# Editing an antibody Fv against NifW

The target is the nitrogenase-stabilizing/protective protein NifW from Exiguobacterium.

Target sequence (residues named without a prefix): MDKSYFEGHEALIADVYRSFTRQFHALPTHRRTKRQLRNLAFSVIRQARPTYEERTVLYAYFAEFFRAVEEGQDEEIAFYKQIAQ

Starting Fv (heavy H: and light L:, each numbered sequentially): VH: QVQLVESGGGVVRPGRSLRLSCAASGFTGRFASMNWVRQAPGKGLEWVAYIEVYFPSIYYRDSVKGRFTISRDDSKNTLYLQMNSLRTEDTAVYYCARRRNTWVLSSSGVKLTDVWGLGTTVTVSS VL: DIVMTQSPLSLSVTPGEPASISCRSSQSLVNDEGDTFLDWYLQKPGHSPQLLIYLVSNRASGVPDRFSGSGSGTEYTLKISRVEAEDVGVYYCMQRWGNAYTFGQGTKLEIK

This is the structural model for those sequences.
């Protein structure tokens, strides 16, 4: 993934990431599954009412972040967290 | 190889405080679930507290809530347990453990791997 | 909290014979996707605990094929097809369906 792909979208990503994190905390442990987290990401993205370009960027962000976490890619995880600050 | 080393245990009187540390070495990126588990002498295991890192949440068992605080320092790759208002029933060996993020493991078939330290002993006695 | 109850609490087995340990939960550990949040741990004498089985039936890395897990709902079983001397220790079931993770009382396995 070209790290410049998210440039100019950091505020949007941060807003949606915060909404995602807030709703993630409401999930009980038995509902913290890959499918449910993916569904939660889709839901928070939809709620942000993004443009086509914005939606594409947000989907890429969550897909890459979930992949990086699953694979244990520390540098990528730190990069994606920094974007969402 | 990932290794976890606990420190900070000791003998203290009731009402005192101790801070436990758990230093990690090696690659830890797969272990975003950071945990304290204790075992009283001759007794079973008891999950005390945990912190999830990437979408942060913190949990404490009821008997320690308000007295214990779990925290971490990412620059030192170290997990802490601040234990205040210690009671005799807190006497135990305290293990730190790191696990894969639990939300990754439930539906994906991804192999669960964990790492445990050797433990540090806390004795609370009059 | 979800109460986990193990049976038996102590087990003495002749080497080469099978062993079976039961675990019952005070509620179902199954979510709406069919995942079951029940793990097994082994603590060998003088050692830290180690993960043995996760999500009912998946062996952790390095765990021999003679270990198997089964069950659903509220009842679970760990089986060892042929007990070896290295299997001595205390076996714990543990639930992580709730945020408050809880262990069973433990089952001590000894060799006759």
């Amino acid at each position: 993934m070209d790290k410049s792909y998210f440039e100019g979208h950091e505020a949007l990503i941060a807003d949606v990431y915060r909404s995602f994190t807030r709703q993630f905390h409401a999930l009980p442990t038995h509902r913290r599954t890959k499918r449910q987290l993916r569904n939660l990401a889709f839901s928070v993205i939809r709620q942000a009412r993004p443009t086509y370009e914005e939606r594409t960027v947000l989907y890429a962000y969550f897909a890459e972040f979930f992949r990086a976490v699953e694979e244990g890619q520390d540098e990528e995880i730190a990069f994606y967290k920094q974007i969402a600050q | 190889q990932v290794q976890l080393v606990e420190s900070g245990g000791g003998v203290v009187r009731p009402g005192r405080s101790l801070r436990l540390s758990c230093a990690a070495s090696g690659f830890t990126g797969r272990f975003a679930s950071m945990n304290w588990v204790r075992q009283a002498p001759g007794k079973g295991l008891e999950w005390v507290a945990y912190i999830e890192v990437y979408f942060p949440s913190i949990y404490y068992r009821d008997s320690v809530k308000g007295r214990f605080t779990i925290s971490r320092d990412d620059s030192k790759n170290t997990l802490y347990l601040q234990m205040n208002s210690l009671r005799t029933e807190d006497t135990a060996v305290y293990y730190c453990a790191r696990r894969r993020n639990t939300w990754v493991l439930s539906s994906s078939g991804v192999k669960l791997t964990d790492v445990w330290g050797l433990g540090t002993t806390v004795t609370v006695s009059s | 909290d979800i109460v986990m109850t193990q049976s038996p609490l102590s087990l003495s087995v002749t080497p080469g014979e099978p062993a079976s340990i039961s675990c019952r939960s005070s509620q179902s550990l199954v979510n709406d996707e069919g995942d079951t949040f029940l793990d097994w741990y082994l603590q060998k004498p003088g050692h830290s605990p180690q993960l043995l089985i996760y999500l009912v039936s998946n062996r952790a890395s390095g765990v021999p094929d003679r270990f198997s897990g089964s069950g659903s709902g509220t009842e679970y079983t760990l089986k060892i097809s042929r007990v070896e001397a290295e299997d001595v220790g205390v076996y714990y079931c543990m639930q992580r369906w709730g945020n408050a993770y809880t262990f069973g009382q433990g089952t001590k396995l000894e060799i006759k």

All structures and binding outcomes here are computed rather than measured.

## Trial 1

With the starting Fv as the baseline, what does H:W103->Y + L:W97->Y do in CDR-H3 and CDR-L3?

Result: The design ranks worse. H:Y103 still meets target F24, R32 and V69 but loses L37 and F66. L:Y97 keeps its contacts with target H30 and adds a hydrogen bond. Lost hydrophobic packing at H:103 is the likelier cause, though the edits are not separated.

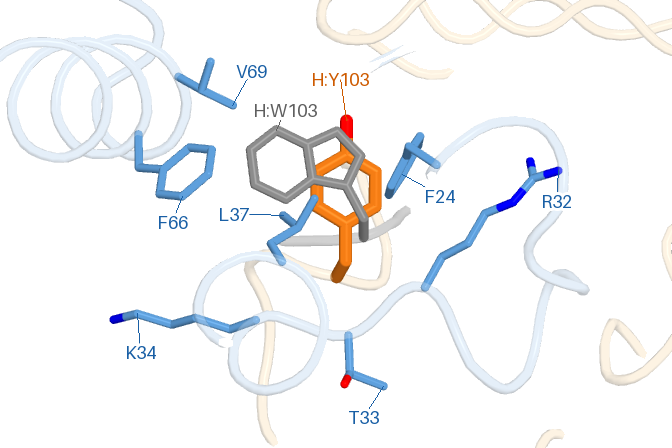
H:W103->Y, old side chain gray and new orange, with target F24, R32, L37, F66 and V69 among the blue residues. Here and below, any dashes link polar atoms that lie close in one sampled model; some don't hold up in repeat predictions, and the text doesn't count them.

## Trial 2

How does CDR-L3 respond to L:W97->S + L:G98->K?

Result: The modelled interaction gets far weaker, and no reliable pose emerges. In the baseline, L:W97 lies against target H30 and hydrogen-bonds to it through its backbone, while L:G98 grazes T29. Losing the ring or the glycine's flexibility could unsettle this loop.

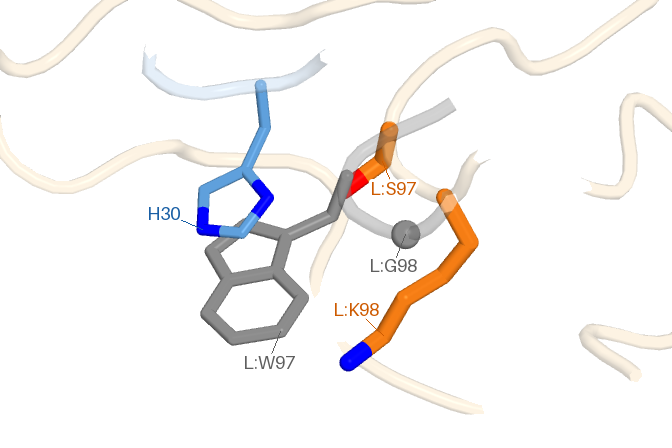
L:W97->S + L:G98->K beside target H30.

## Trial 3

What follows from placing glutamines in CDR-H3 and CDR-L1 with H:W103->Q + L:E33->Q?

Result: This variant ranks far worse and cannot be placed with confidence. It removes both the ring that covers target F24, L37, F66 and V69 and the carboxylate that hydrogen-bonds to T33 and Q36 beside positive R35. Either loss may matter.

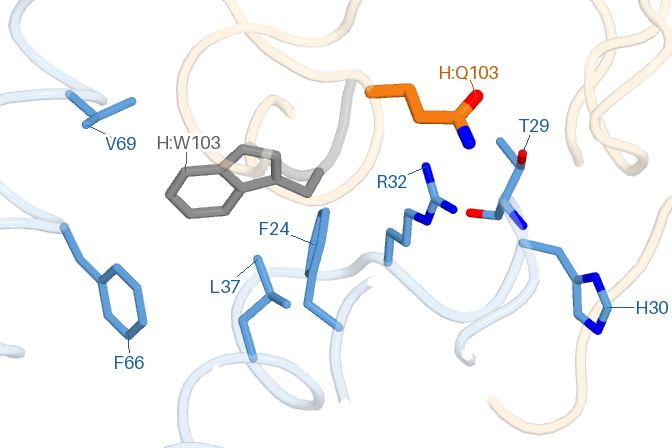
H:W103->Q laid onto the baseline pose, near target F24, R32, L37, F66 and V69.

## Trial 4

H:F27->K + H:S107->E adds charges to CDR-H1 and CDR-H3, near target D74 and K34 respectively. How does it fare?

Result: It ranks worse. Although the charges look complementary, neither forms a salt bridge. H:E107 rests against K34, but H:K27 only brushes D74, giving up the phenylalanine's packing.

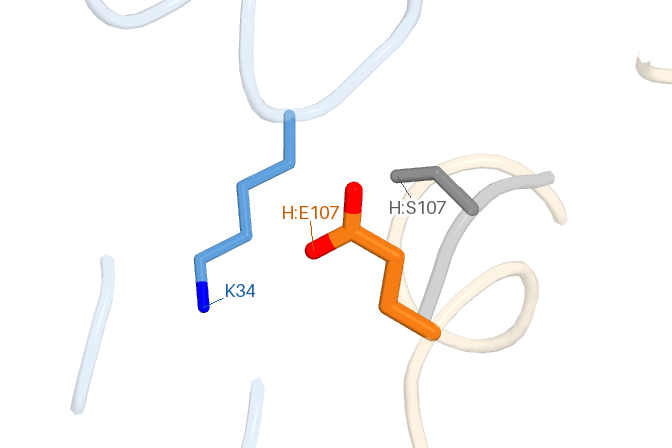
H:S107->E near target K34, with the old binder laid onto the new pose.

## Trial 5

What is the effect of H:G29->S + H:W103->Y, in CDR-H1 and CDR-H3?

Result: The modelled interaction weakens. H:S29 loses glycine's faint contact with target D74 and I77, and H:Y103 retains only F24 and R32. New salt bridges, H:R98 to D74 and L:E33 to R35, apparently fail to compensate.

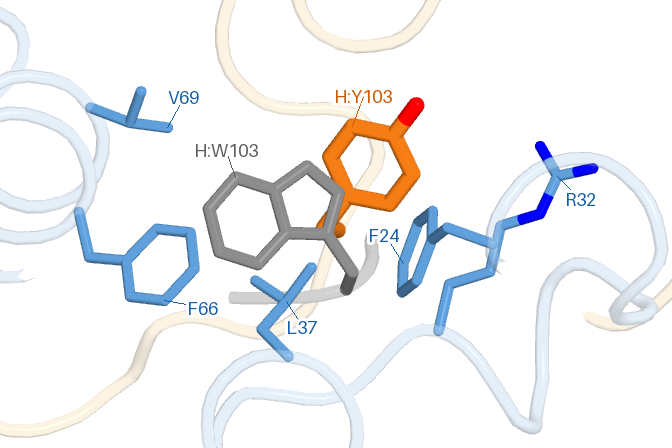
H:W103->Y with target F24, R32, L37, F66 and V69.

## Trial 6

Does H:V110->E, in CDR-H3, change the ranking?

Result: It stays about level, and the baseline stands. Valine leans on target E70, whereas glutamate makes no lasting contact, perhaps avoiding the like charge. That packing seems dispensable.

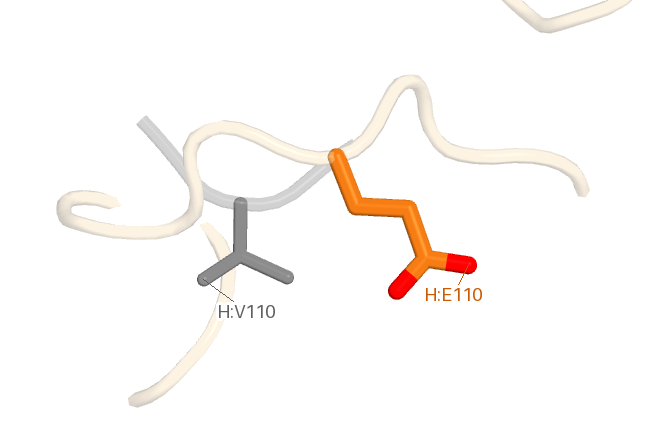
H:V110->E, with the old binder laid onto the new pose and no target residue close enough to draw.

## Trial 7

What happens when CDR-H2 receives H:Y54->L + H:P56->H?

Result: The design ranks better and becomes the baseline. H:L54 keeps target V69, trades I77 for F65, and moves its backbone hydrogen bond from Y17 to K81. H:H56 leaves proline's contact with T21 and just reaches H25. Between them, H:F55 loses F66 but gains a backbone hydrogen bond to H25, while H:R30 and H:F31 engage D74. The loop seems to reseat, through either edit or both.

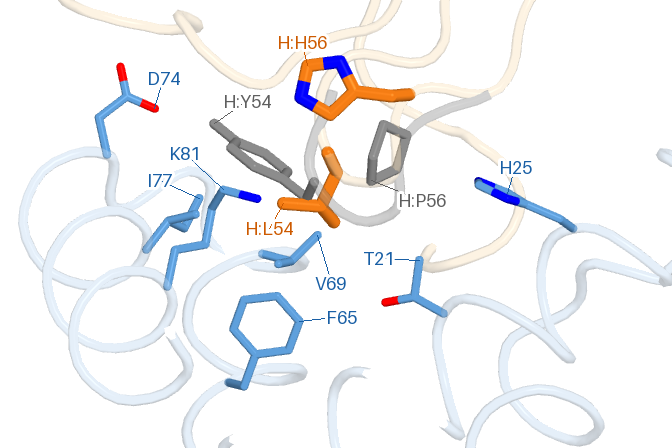
H:Y54->L + H:P56->H among target T21, H25, F65, V69, I77 and K81.

## Trial 8

How does H:R30->Y + L:E33->S, in the first CDR of each chain, compare with the baseline?

Result: It ranks worse. H:Y30 keeps the backbone hydrogen bond to target D74 and spreads over I77, A78 and K81, but H:F31 loses D74, I77 and A78. The short L:S33 drops the hydrogen bonds to T33 and Q36. One ring may merely displace another while polar contacts are lost.

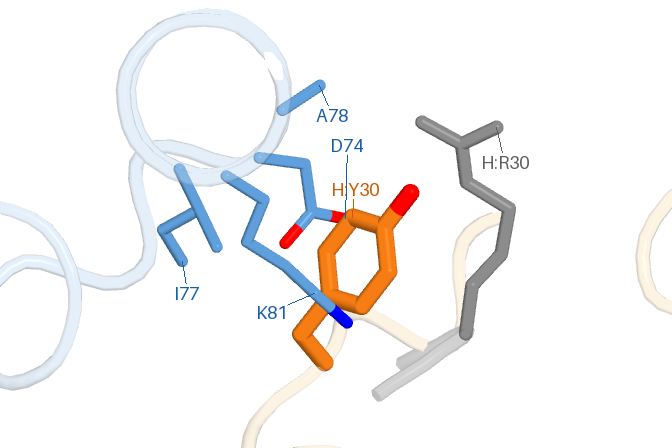
H:R30->Y near target D74, I77, A78 and K81, with the old binder laid onto the new pose.

## Trial 9

H:Y59->R puts a positive CDR-H2 residue near target R32. What follows?

Result: The modelled interaction gets stronger, and the edit joins the baseline. Tyrosine's hydrogen bond to R32 gives way to one from arginine to the backbone of target L27. H:S57 also gains packing against F24, and L:W97 a backbone-to-backbone bond with target H30. Arginine is a good donor to backbone carbonyls, which may help outweigh the nearby like charge.

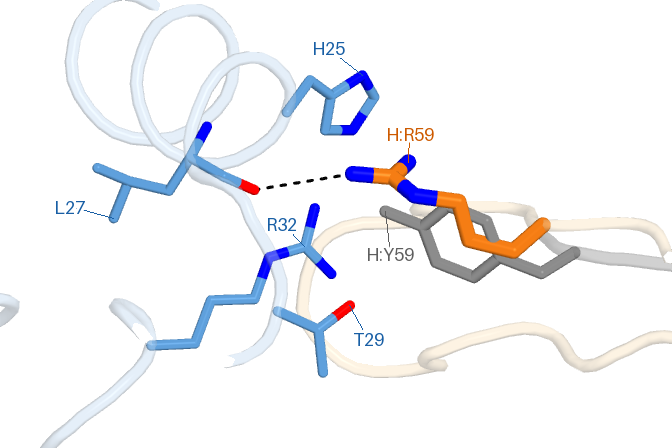
H:Y59->R with target H25, L27, T29 and R32.

## Trial 10

Where does H:F31->Y + L:F37->T, in CDR-H1 and CDR-L1, rank?

Result: About even with the baseline, so neither edit is kept. H:Y31 covers target D74, I77, A78 and K81 just as phenylalanine does. L:T37 lets go of target H30 and three light-chain hydrogen bonds disappear, possibly offset by new contacts from L:N31 and L:D32.

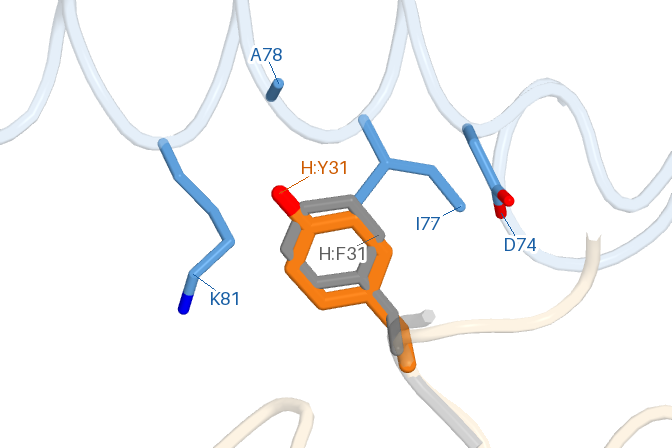
H:F31->Y against target D74, I77, A78 and K81.

## Trial 11

What does H:R30->S + H:T102->L do in CDR-H1 and CDR-H3?

Result: The pair ranks better and is carried forward. H:S30 hydrogen-bonds to target D74 through its side chain, where arginine uses its backbone. H:F31 shifts from D74, I77 and A78 to V69, H:L54 settles against K81, and H:R59 adds a bond to the backbone of target H25. Neither residue at H:102 makes steady contact, but an indirect contribution remains possible.

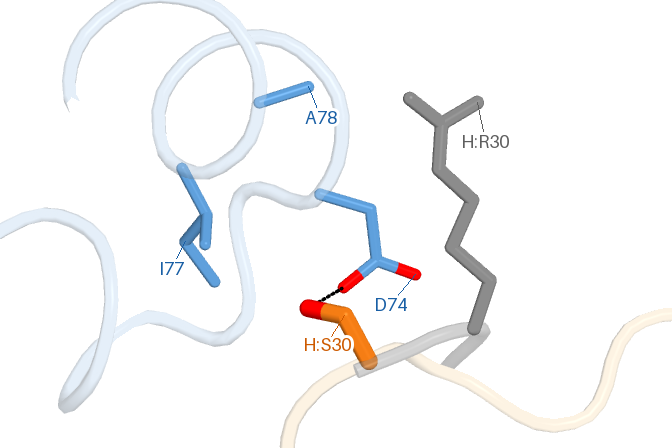
H:R30->S beside target D74, I77 and A78.

## Trial 12

How does this baseline take H:W103->Y + H:S106->A, both in CDR-H3?

Result: The modelled interaction gets weaker. H:W103 now sits against target K34, L37, F66 and V69, whereas tyrosine reaches only T33 and L37. H:106 skims K34 either way, making the smaller ring the likelier cause.

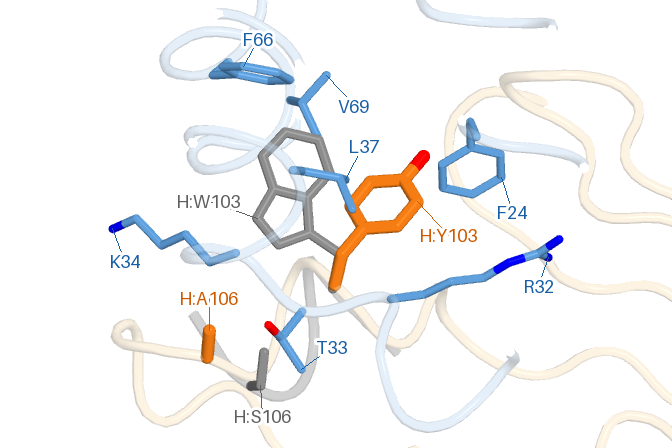
H:W103->Y + H:S106->A near target T33, K34, L37, F66 and V69.

## Trial 13

What if H:R59->Y restores the starting residue at this CDR-H2 position?

Result: The design ranks far worse. Tyrosine regains its hydrogen bond to target R32 but forfeits arginine's bonds to the backbone of H25 and L27. The H:S57 and L:W97 contacts gained in trial 9 also vanish, suggesting that arginine helps position both chains.

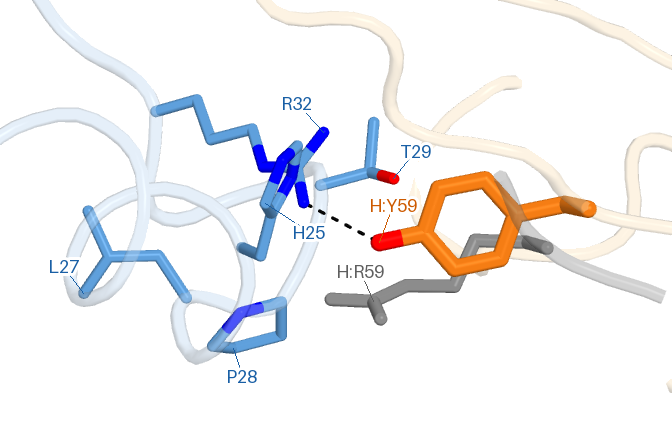
H:R59->Y with target H25, L27, P28, T29 and R32.

## Trial 14

How does the single CDR-H3 edit H:W103->D fare?

Result: It ranks worse. Aspartate abandons target K34, L37, F66 and V69 and only grazes R32, although H:L105 picks up V69. A small, charged side chain seems a poor match for this largely hydrophobic patch.

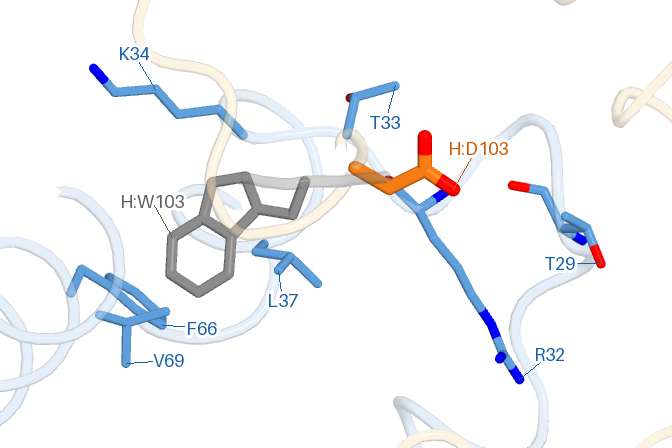
H:W103->D near target R32, K34, L37, F66 and V69.

## Trial 15

What comes of H:F31->T + H:R59->Y, in CDR-H1 and CDR-H2?

Result: The modelled interaction is weaker. H:T31 preserves contact with target V69, while H:Y59 again trades the bonds to the H25 and L27 backbone for R32, the probable cost. The contacts do not clearly explain why the drop is smaller than in trial 13.

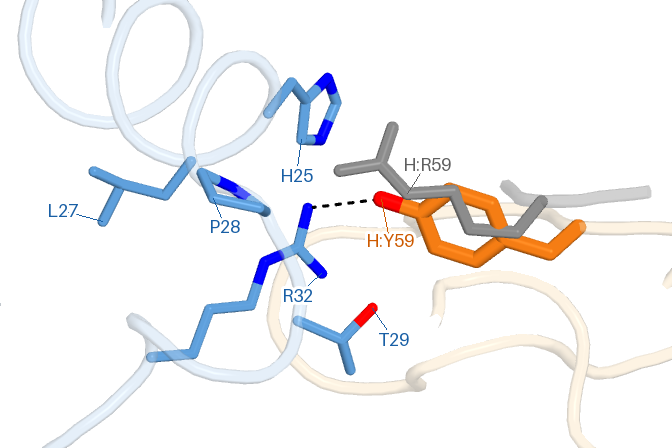
H:R59->Y beside target H25, L27 and R32.

## Trial 16

How does H:S30->N + L:Y101->L, in CDR-H1 and CDR-L3, affect the ranking?

Result: The variant ranks worse. H:N30 lacks serine's hydrogen bond to target D74, and L:L101 lacks tyrosine's packing against T29. Each edit removes a contact, so both may contribute.

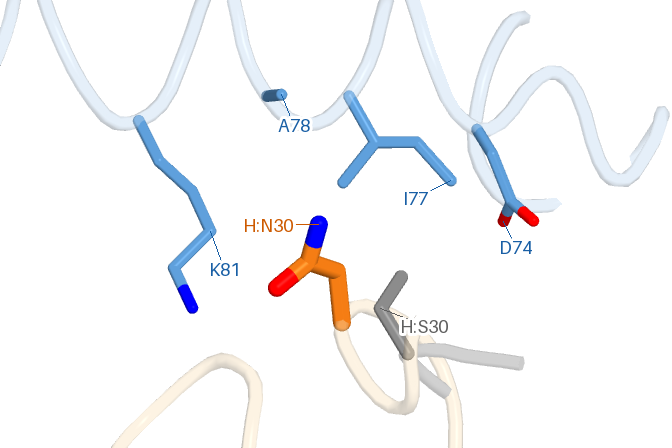
H:S30->N near target D74, I77, A78 and K81.

## Trial 17

What does H:R59->Q + L:W97->S do in CDR-H2 and CDR-L3?

Result: The modelled interaction gets far weaker, leaving no trustworthy pose to inspect. The baseline's arginine bonds to the backbone of target H25 and L27, and its tryptophan lies against H30. Replacing both plausibly loosens the hold on that whole stretch.

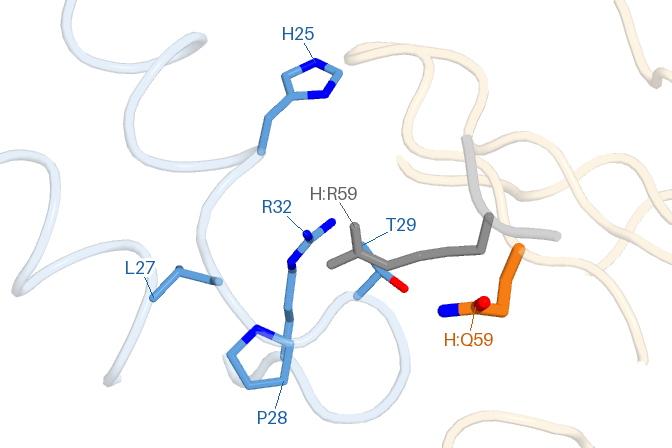
H:R59->Q with target H25, L27, P28, T29 and R32.

## Trial 18

Does a larger hydrophobic residue in CDR-H3, H:V104->F, make a difference?

Result: The ranking is essentially unchanged, and valine stays. Phenylalanine keeps target V69 and adds K34 and E70, charged residues that may offer the ring little hydrophobic burial.

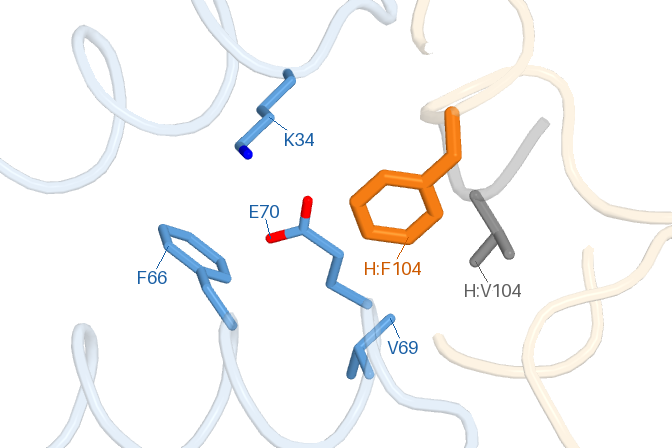
H:V104->F near target K34, F66, V69 and E70.

## The best design and what NifW wants

The best design comes from trial 11 and carries H:R30->S + H:Y54->L + H:P56->H + H:Y59->R + H:T102->L. It ranks far better than the start, with a confidently predicted interface.

Final Fv: VH: QVQLVESGGGVVRPGRSLRLSCAASGFTGSFASMNWVRQAPGKGLEWVAYIEVLFHSIRYRDSVKGRFTISRDDSKNTLYLQMNSLRTEDTAVYYCARRRNLWVLSSSGVKLTDVWGLGTTVTVSS VL: DIVMTQSPLSLSVTPGEPASISCRSSQSLVNDEGDTFLDWYLQKPGHSPQLLIYLVSNRASGVPDRFSGSGSGTEYTLKISRVEAEDVGVYYCMQRWGNAYTFGQGTKLEIK

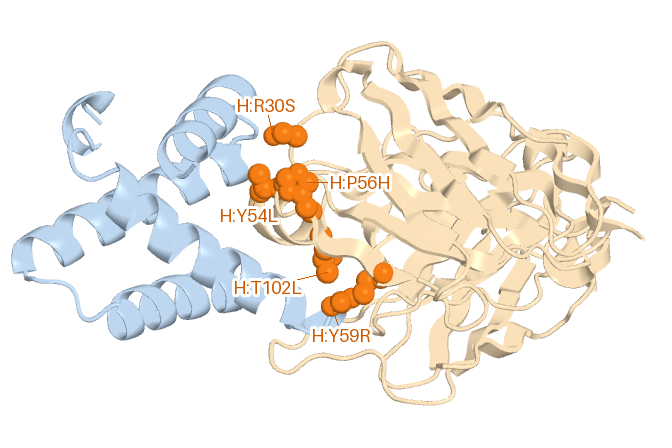
The final complex, with the target pale blue, the binder pale orange and side chains that differ from the start as orange spheres.

The predictions most clearly favor two residues, each tested by a single edit: arginine at H:59, bonding to the backbone of target H25 and L27, and tryptophan at H:103, covering L37, F66 and V69. The unedited H:F55 adds aromatic packing against target Y17, F20, F24 and F65.

Paired edits give less direct support to leucine at H:54 with histidine at H:56, and to a small hydroxyl at H:30, facing target D74, with leucine at H:102. On the light chain, they favor keeping the ring of L:W97 against target H30, that of L:Y101 against T29, and acidic L:E33 beside T33 and R35.

The predictions disfavor shrinking H:103, returning H:59 to tyrosine, and combinations that put serine at L:97. Extra bulk at H:104 or a negative charge at H:110 brings no predicted gain. Charge alone is a poor guide here: seemingly complementary charges at H:27 and H:107 together rank worse, while an arginine beside target R32 ranks better.